# Antibody substitutions against an SH3 domain-binding glutamic acid-rich-like protein

The target is the SH3 domain-binding glutamic acid-rich-like protein from Parasitiformes.

Target sequence: MVIKMYVSGISASKEVKKNQQRALMILESIKVPFESIDITEPGKEEDRDFMKEHCKKVDGVCTLPPHFFNEKEYCGDFEDFDQATEEDRLILFLKLDPSEYNLNGSHDRASAPKACTTTTA

Starting antibody Fv, numbered sequentially along each chain: VH: QVHLQQSGAELMKPGASVKISCKATGYTITDNPMEWVKQRPGHGLEWLGEIIPILRRTHYNEKFKGKATFTTDTSSNTAYMQLSSLTSEDSAVYYCSRGEYGRGMDYWGQGTSVTVSS VL: DIVMTQATPSIPVTPGESVSISCRSNKSLLYGITNYRLYWFLQRPGQSPRLLIFRASNRDSGVPDRFSGSGSGTAFTLRISRVEAADVGIYFCLQSAYLISTFGAGTKLELK

Modelled complex:
Amino acid sequence: MVIKMYVSGISASKEVKKNQQRALMILESIKVPFESIDITEPGKEEDRDFMKEHCKKVDGVCTLPPHFFNEKEYCGDFEDFDQATEEDRLILFLKLDPSEYNLNGSHDRASAPKACTTTTA
Amino acid sequence: QVHLQQSGAELMKPGASVKISCKATGYTITDNPMEWVKQRPGHGLEWLGEIIPILRRTHYNEKFKGKATFTTDTSSNTAYMQLSSLTSEDSAVYYCSRGEYGRGMDYWGQGTSVTVSS
Amino acid sequence: DIVMTQATPSIPVTPGESVSISCRSNKSLLYGITNYRLYWFLQRPGQSPRLLIFRASNRDSGVPDRFSGSGSGTAFTLRISRVEAADVGIYFCLQSAYLISTFGAGTKLELK
Repeated sequence: MVIKMYVSGISASKEVKKNQQRALMILESIKVPFESIDITEPGKEEDRDFMKEHCKKVDGVCTLPPHFFNEKEYCGDFEDFDQATEEDRLILFLKLDPSEYNLNGSHDRASAPKACTTTTA
Repeated sequence: QVHLQQSGAELMKPGASVKISCKATGYTITDNPMEWVKQRPGHGLEWLGEIIPILRRTHYNEKFKGKATFTTDTSSNTAYMQLSSLTSEDSAVYYCSRGEYGRGMDYWGQGTSVTVSS
Repeated sequence: DIVMTQATPSIPVTPGESVSISCRSNKSLLYGITNYRLYWFLQRPGQSPRLLIFRASNRDSGVPDRFSGSGSGTAFTLRISRVEAADVGIYFCLQSAYLISTFGAGTKLELK
């Protein structure tokens, strides 16, 4: 089971590239296994069509990349991802089993300390 | 050119605390995790942990939790590591290194020697 | 914790030889489908470590093609063909597939 992050590569705007880089760093840092799918690559037409069919739309148009899927199930776009990160609910946003991830977001939880209470204020 | 410049060598007494700086140039430190690594002669490299500014998180190697504390100062583009309650086991060279998606620890500081004498 | 084992602490070599350095983990380092979060570093005497290989098999920029990484699962190898004097130093593997990263103990490459 793998999280899929659909991105727009070389032709993406500066803001989209920044958002994509931020999301990649976040997923890498919390050790959630994922794959990045660049819809601008040759041969990715089927992936691009799949994303466009299932992505969040405003006025019939997909919102900007990146878009996040758990396998084939849509999770949201970058705005949703960013909000989930701020609210410390990224594991739930990605539709992952919280019992397999500790508050630190690792898929290997045996050695991780219990995280924390930083959001009580 | 990404560059990480660490503070100079420290001679410390047991029980004291020391704070090591790692000033970044060529990138903004809030864009990437900062990794911290300890090297004692004969012990190789040990990962102490990392600070991840965009998540407001730190991850400490359990062995060093309570010993090391990581912080950043965005205005000076500098990361810090504080070591508390120093003992001879803390005598080592300490490195900062930038965490980069896919590539891992791609740029390293020059190292800061900490010597704890009795 | 994930234990990284470099079973050979030192390998003497003659320039021009090929050498392999082994690194094993106690758990799979697979991350996603095909990526192994295994990294190789060289530390030359008096220097900071330098990244050589990322994600098991990808050479970092400026690393000669005589360095190659391979392996999967729990067993990984760094191969150096046509060893040169500049290759002397300590080679460390690192895993970063789990929340707590761990280094191997290092393998020193030294001239005979």

All structures here are computed models, and the binding outcomes are predictions drawn from them, not measurements.

## The loops around target M25 and K31

Q: Would heavy-chain P33F with light-chain L99Y be expected to outcompete the starting design?

A: No, it would plausibly lose by a wide margin. Heavy-chain P33 in CDR-H1 rests on target M25, and light-chain L99 in CDR-L3 on target K31 and S106. With both enlarged, no reliable complex emerges, and neither substitution can be singled out.

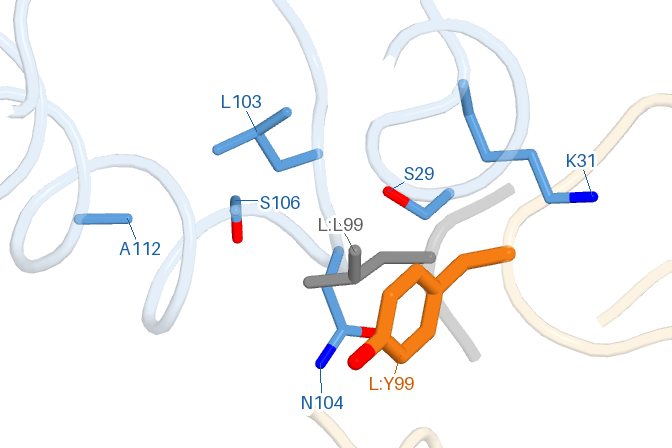
Light-chain L99Y near target K31 and S106, with the old side chain gray, the new one orange and target residues blue. Dashes in these pictures mark polar contacts in a single prediction; the text goes by what most predictions agree on, which may be fewer bonds.

Q: Is heavy-chain Y101I with light-chain Y31F predicted to enhance affinity, reduce it or leave it unchanged?

A: Enhance it, and both are carried forward. In CDR-H3, the isoleucine keeps target L24 and M25, trading E28 and F34 for Q21 as the pose shifts. In CDR-L1, the phenylalanine still covers target K31 through F34 but loses the hydrogen bonds to the L27 and V32 backbone. Nonpolar packing may matter more here than those bonds.

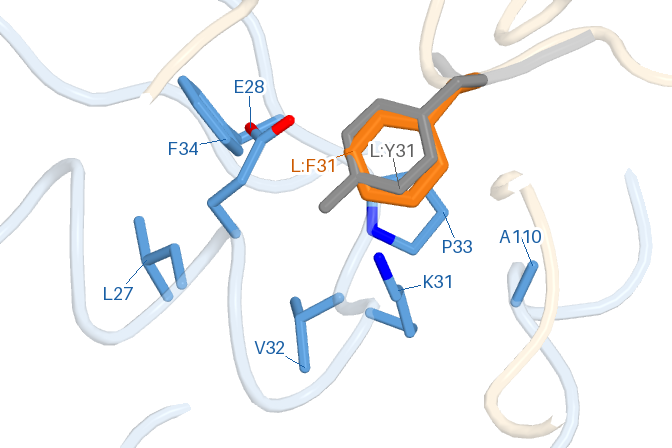
Light-chain Y31F near target L27, K31, V32, P33 and F34.

Q: Do light-chain I33V and L99V make a better or a worse predicted binder?

A: Neither; it stays comparable, and the running best stands. Position 33 in CDR-L1 still touches target V2, while position 99 keeps target K31 and lets go of D108. Shorter nonpolar side chains seem adequate at both.

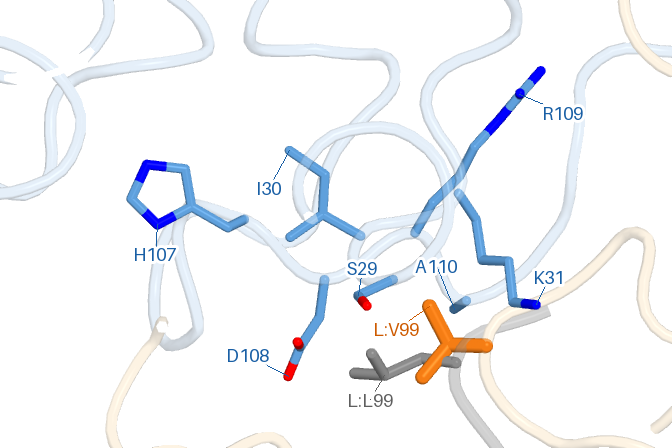
Light-chain L99V near target I30, K31 and D108.

Q: Is heavy-chain P33F with light-chain S101Y modelled to bind less well than the running best?

A: No, better, and both are kept. The phenylalanine reaches beyond target M25 to E28 and S29 on the same helix. In CDR-L3, where serine made no lasting contact, tyrosine packs against target K31 and hydrogen-bonds to it. The binder repositions, adding packing elsewhere but losing, among other contacts, the salt bridge from heavy-chain R57 to target D88. Both rings plausibly fill unused space, and P33F is evidently acceptable in this setting.

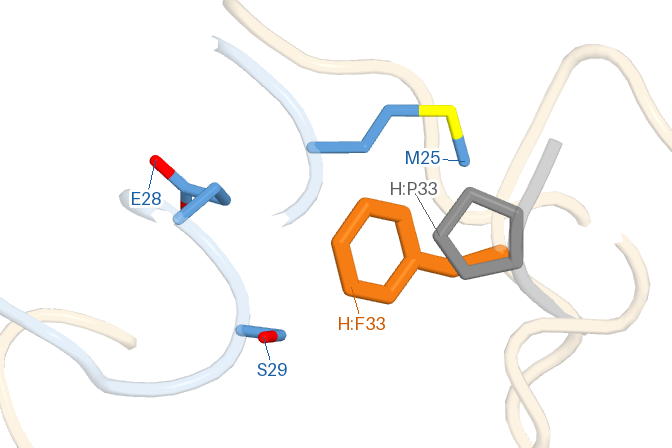
Heavy-chain P33F near target M25, E28 and S29, with the old binder laid onto the new pose.

## CDR-H2

Q: Is heavy-chain I52R with T58I predicted to bind worse than the running best?

A: Yes, far worse. Heavy-chain I52 sits against target S29, while T58 only grazes target T119. The variant finds no dependable pose. A long, charged arginine may not fit where isoleucine packs, though T58I could also contribute.

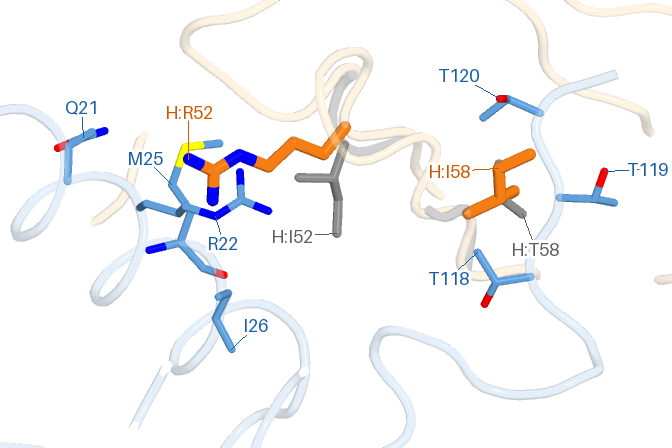
Heavy-chain I52R and T58I near target R22, M25, I26 and T119, with the variant laid onto the earlier pose.

## CDR-L3 and CDR-H1

Q: Does light-chain A97W leave the modelled target bound more firmly than the running best does?

A: No, less firmly. Like alanine, the tryptophan merely brushes target K31. The pose shifts, and light-chain I33 loses target E35. The added bulk seems to disturb the fit without earning useful contact.

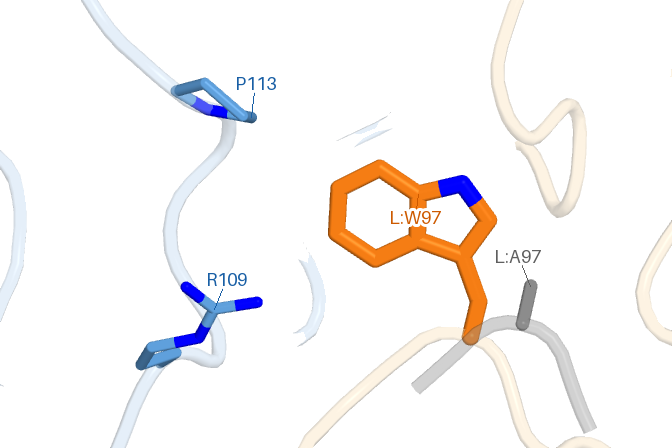
Light-chain A97W near target R109 and P113.

Q: Would heavy-chain F33E with light-chain A97D be expected to outcompete the running best?

A: No, it would plausibly lose badly. The ring covering target M25, E28 and S29 becomes an acid, as does the alanine beside target K31, and the model settles on no clear complex. Lost packing and repulsion from target E28 are likely causes, but A97D's share is unknown.

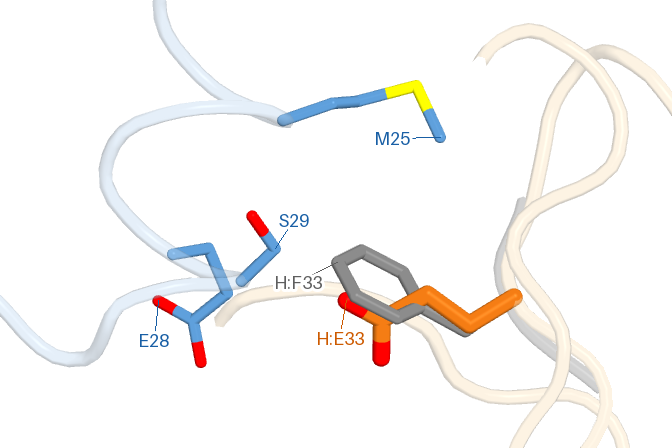
Heavy-chain F33E near target M25, E28 and S29, with the variant laid onto the earlier pose.

Q: How does light-chain L99G affect predicted affinity?

A: It reduces it sharply. The leucine now lies against target I30 and K31, and with glycine no convincing pose remains. Since valine was tolerated earlier, removing the whole side chain probably sacrifices essential packing or loosens CDR-L3.

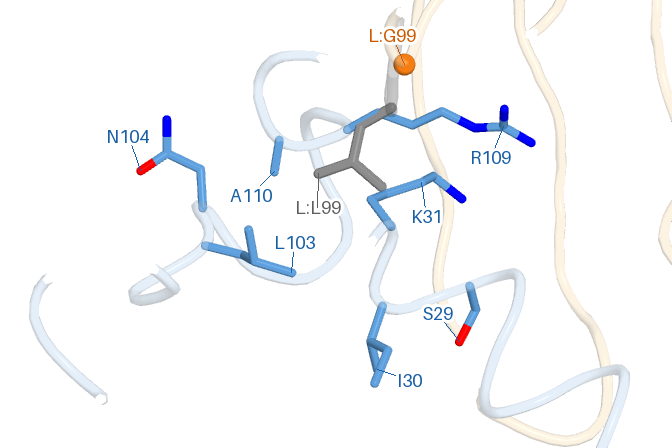
Light-chain L99G near target S29, I30 and K31.

Q: Does light-chain S96N make a better or a worse predicted binder?

A: A better one, which becomes the running best. Both residues hydrogen-bond to target K31 through their own backbone. Nearby, light-chain Y98 gains target R109, while light-chain I33 loses target E35. The contacts do not clearly explain the gain.

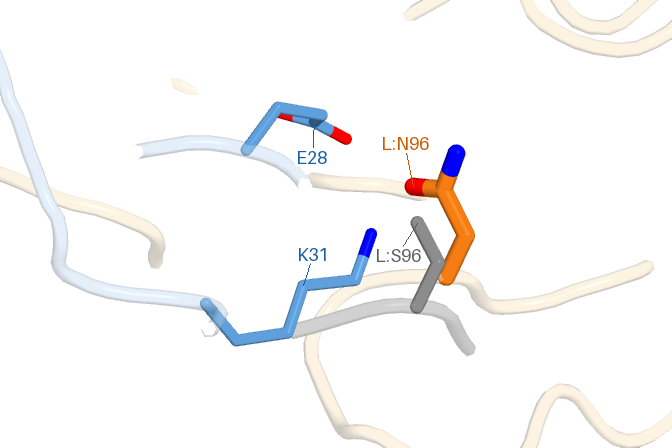
Light-chain S96N near target E28 and K31.

## CDR-H2 and CDR-L3

Q: Is heavy-chain L55F with light-chain L99F modelled to bind less well than the running best?

A: Yes, much less well. Heavy-chain position 55 keeps target R22 and I26 but loses M25, while light-chain position 99 still meets target I30, K31 and H107. Heavy-chain R57 loses its hydrogen bond to target S29, and light-chain Y98 leaves target R109. Either rigid ring may fit less well than leucine.

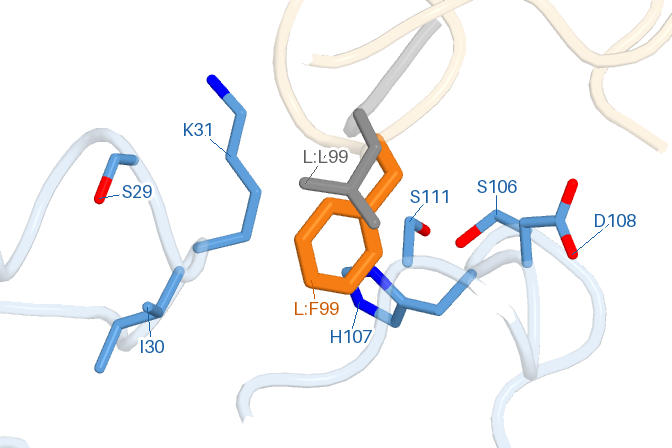
Light-chain L99F near target I30, K31 and H107.

Q: Is heavy-chain I54E predicted to bind worse than the running best?

A: No, better, and it is carried forward. The glutamate preserves isoleucine's packing on target M25 and adds a salt bridge to R22, while light-chain I33 regains target E35. Pairing a charge without giving up packing probably explains the improvement.

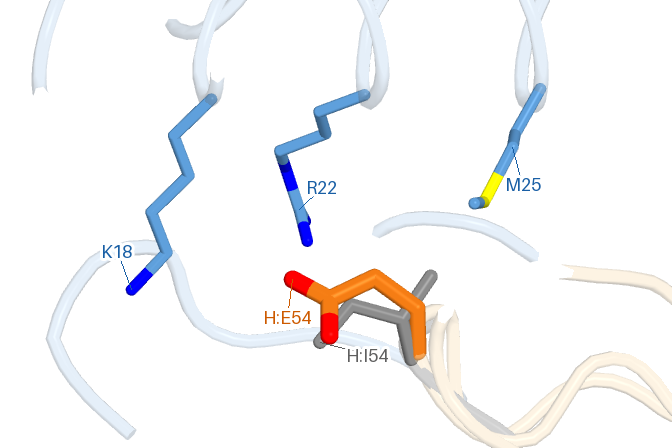
Heavy-chain I54E near target K18, R22 and M25, with the old binder laid onto the new pose.

## The loops around target E28 and K31

Q: Do heavy-chain I101R and light-chain Y101R leave the modelled target bound more firmly than the running best does?

A: No, less firmly. The heavy-chain arginine abandons target L24, M25 and E28 and just skims Q21. The light-chain arginine still packs on target K31, but replaces a hydrogen bond with neighbouring positive charges. Light-chain N96 gains a hydrogen bond to that lysine in the shifted pose, apparently too little to compensate.

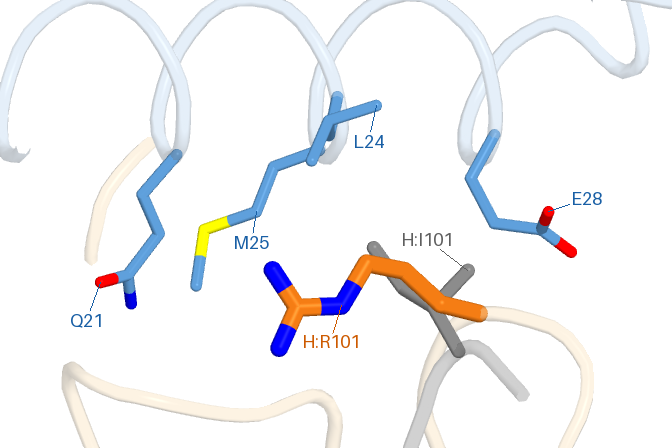
Heavy-chain I101R near target Q21, L24, M25 and E28.

Q: Would heavy-chain F33H with light-chain I100V be expected to outcompete the running best?

A: No, it would plausibly lose. The smaller, more polar histidine retains target S29 but not M25 or E28. Light-chain position 100 has no persistent target contact either way, so the histidine is the likelier cause.

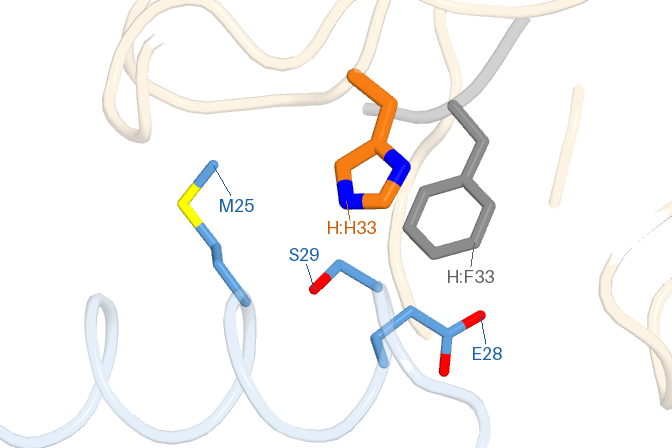
Heavy-chain F33H near target M25, E28 and S29.

Q: How do light-chain I33V and R37V affect predicted affinity?

A: They reduce it greatly. Position 33 keeps target V2 but loses E35, and the pose shifts. Replacing the CDR-L1 arginine removes a like charge near target K31, but also the salt bridge to target E28. Because I33V was tolerated earlier, the missing bridge is the main suspect.

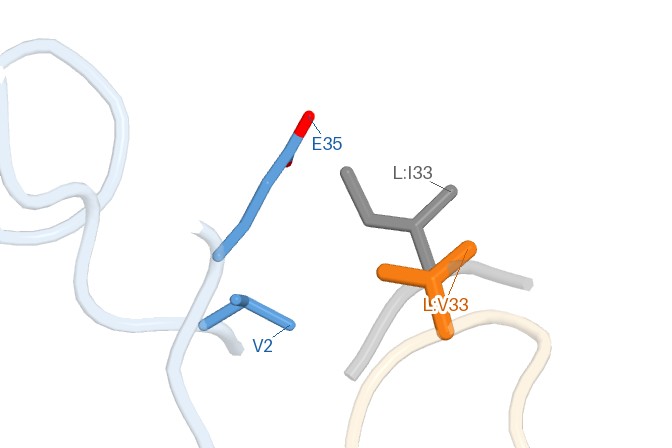
Light-chain I33V near target V2 and E35.

Q: Do heavy-chain T30W and light-chain L99D make a better or a worse predicted binder?

A: A worse one. In CDR-H1, tryptophan loses threonine's faint contact with target M25. The aspartate leaves target I30, K31 and H107 to hydrogen-bond with S106 and the N104 backbone. As the binder moves, heavy-chain I52 loses target S29 and heavy-chain E54 loses its packing on M25. The new polar bonds seem a poor trade.

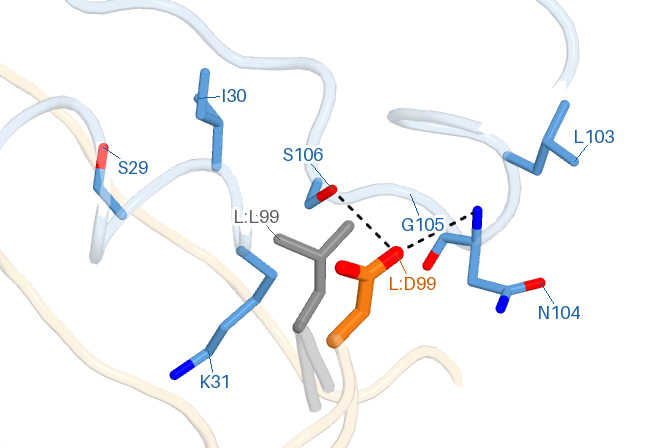
Light-chain L99D near target I30, K31, N104 and S106.

## The whole interface

The overall best carries heavy-chain P33F, I54E and Y101I with light-chain Y31F, S96N and S101Y. It has a confidently modelled interface and is predicted to bind far better than the starting design.

Final sequence: VH: QVHLQQSGAELMKPGASVKISCKATGYTITDNFMEWVKQRPGHGLEWLGEIIPELRRTHYNEKFKGKATFTTDTSSNTAYMQLSSLTSEDSAVYYCSRGEIGRGMDYWGQGTSVTVSS VL: DIVMTQATPSIPVTPGESVSISCRSNKSLLFGITNYRLYWFLQRPGQSPRLLIFRASNRDSGVPDRFSGSGSGTAFTLRISRVEAADVGIYFCLQNAYLIYTFGAGTKLELK

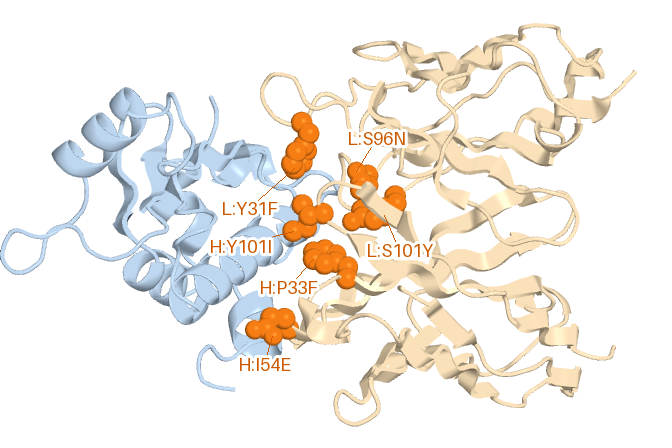
The final complex, with the target pale blue, the binder pale orange and side chains that differ from the start as orange spheres.

The predictions favor nonpolar coverage of the target helix from R22 to S29, using phenylalanine at heavy-chain 33 and aliphatic side chains at heavy-chain 52, 55 and 101. They also favor two charge pairs: heavy-chain E54 with target R22, and light-chain R37 with target E28.

Around target K31, they favor light-chain F31 for packing, Y101 for packing and a hydrogen bond, N96 in the loop, and leucine or valine at 99.

They disfavor glycine at light-chain 99 and tryptophan at light-chain 97. With less certainty, because the evidence comes from paired substitutions, they also disfavor an aromatic ring or an acid at light-chain 99, polar or charged replacements at heavy-chain 33, 52 and 101, and extra positive charge beside target K31.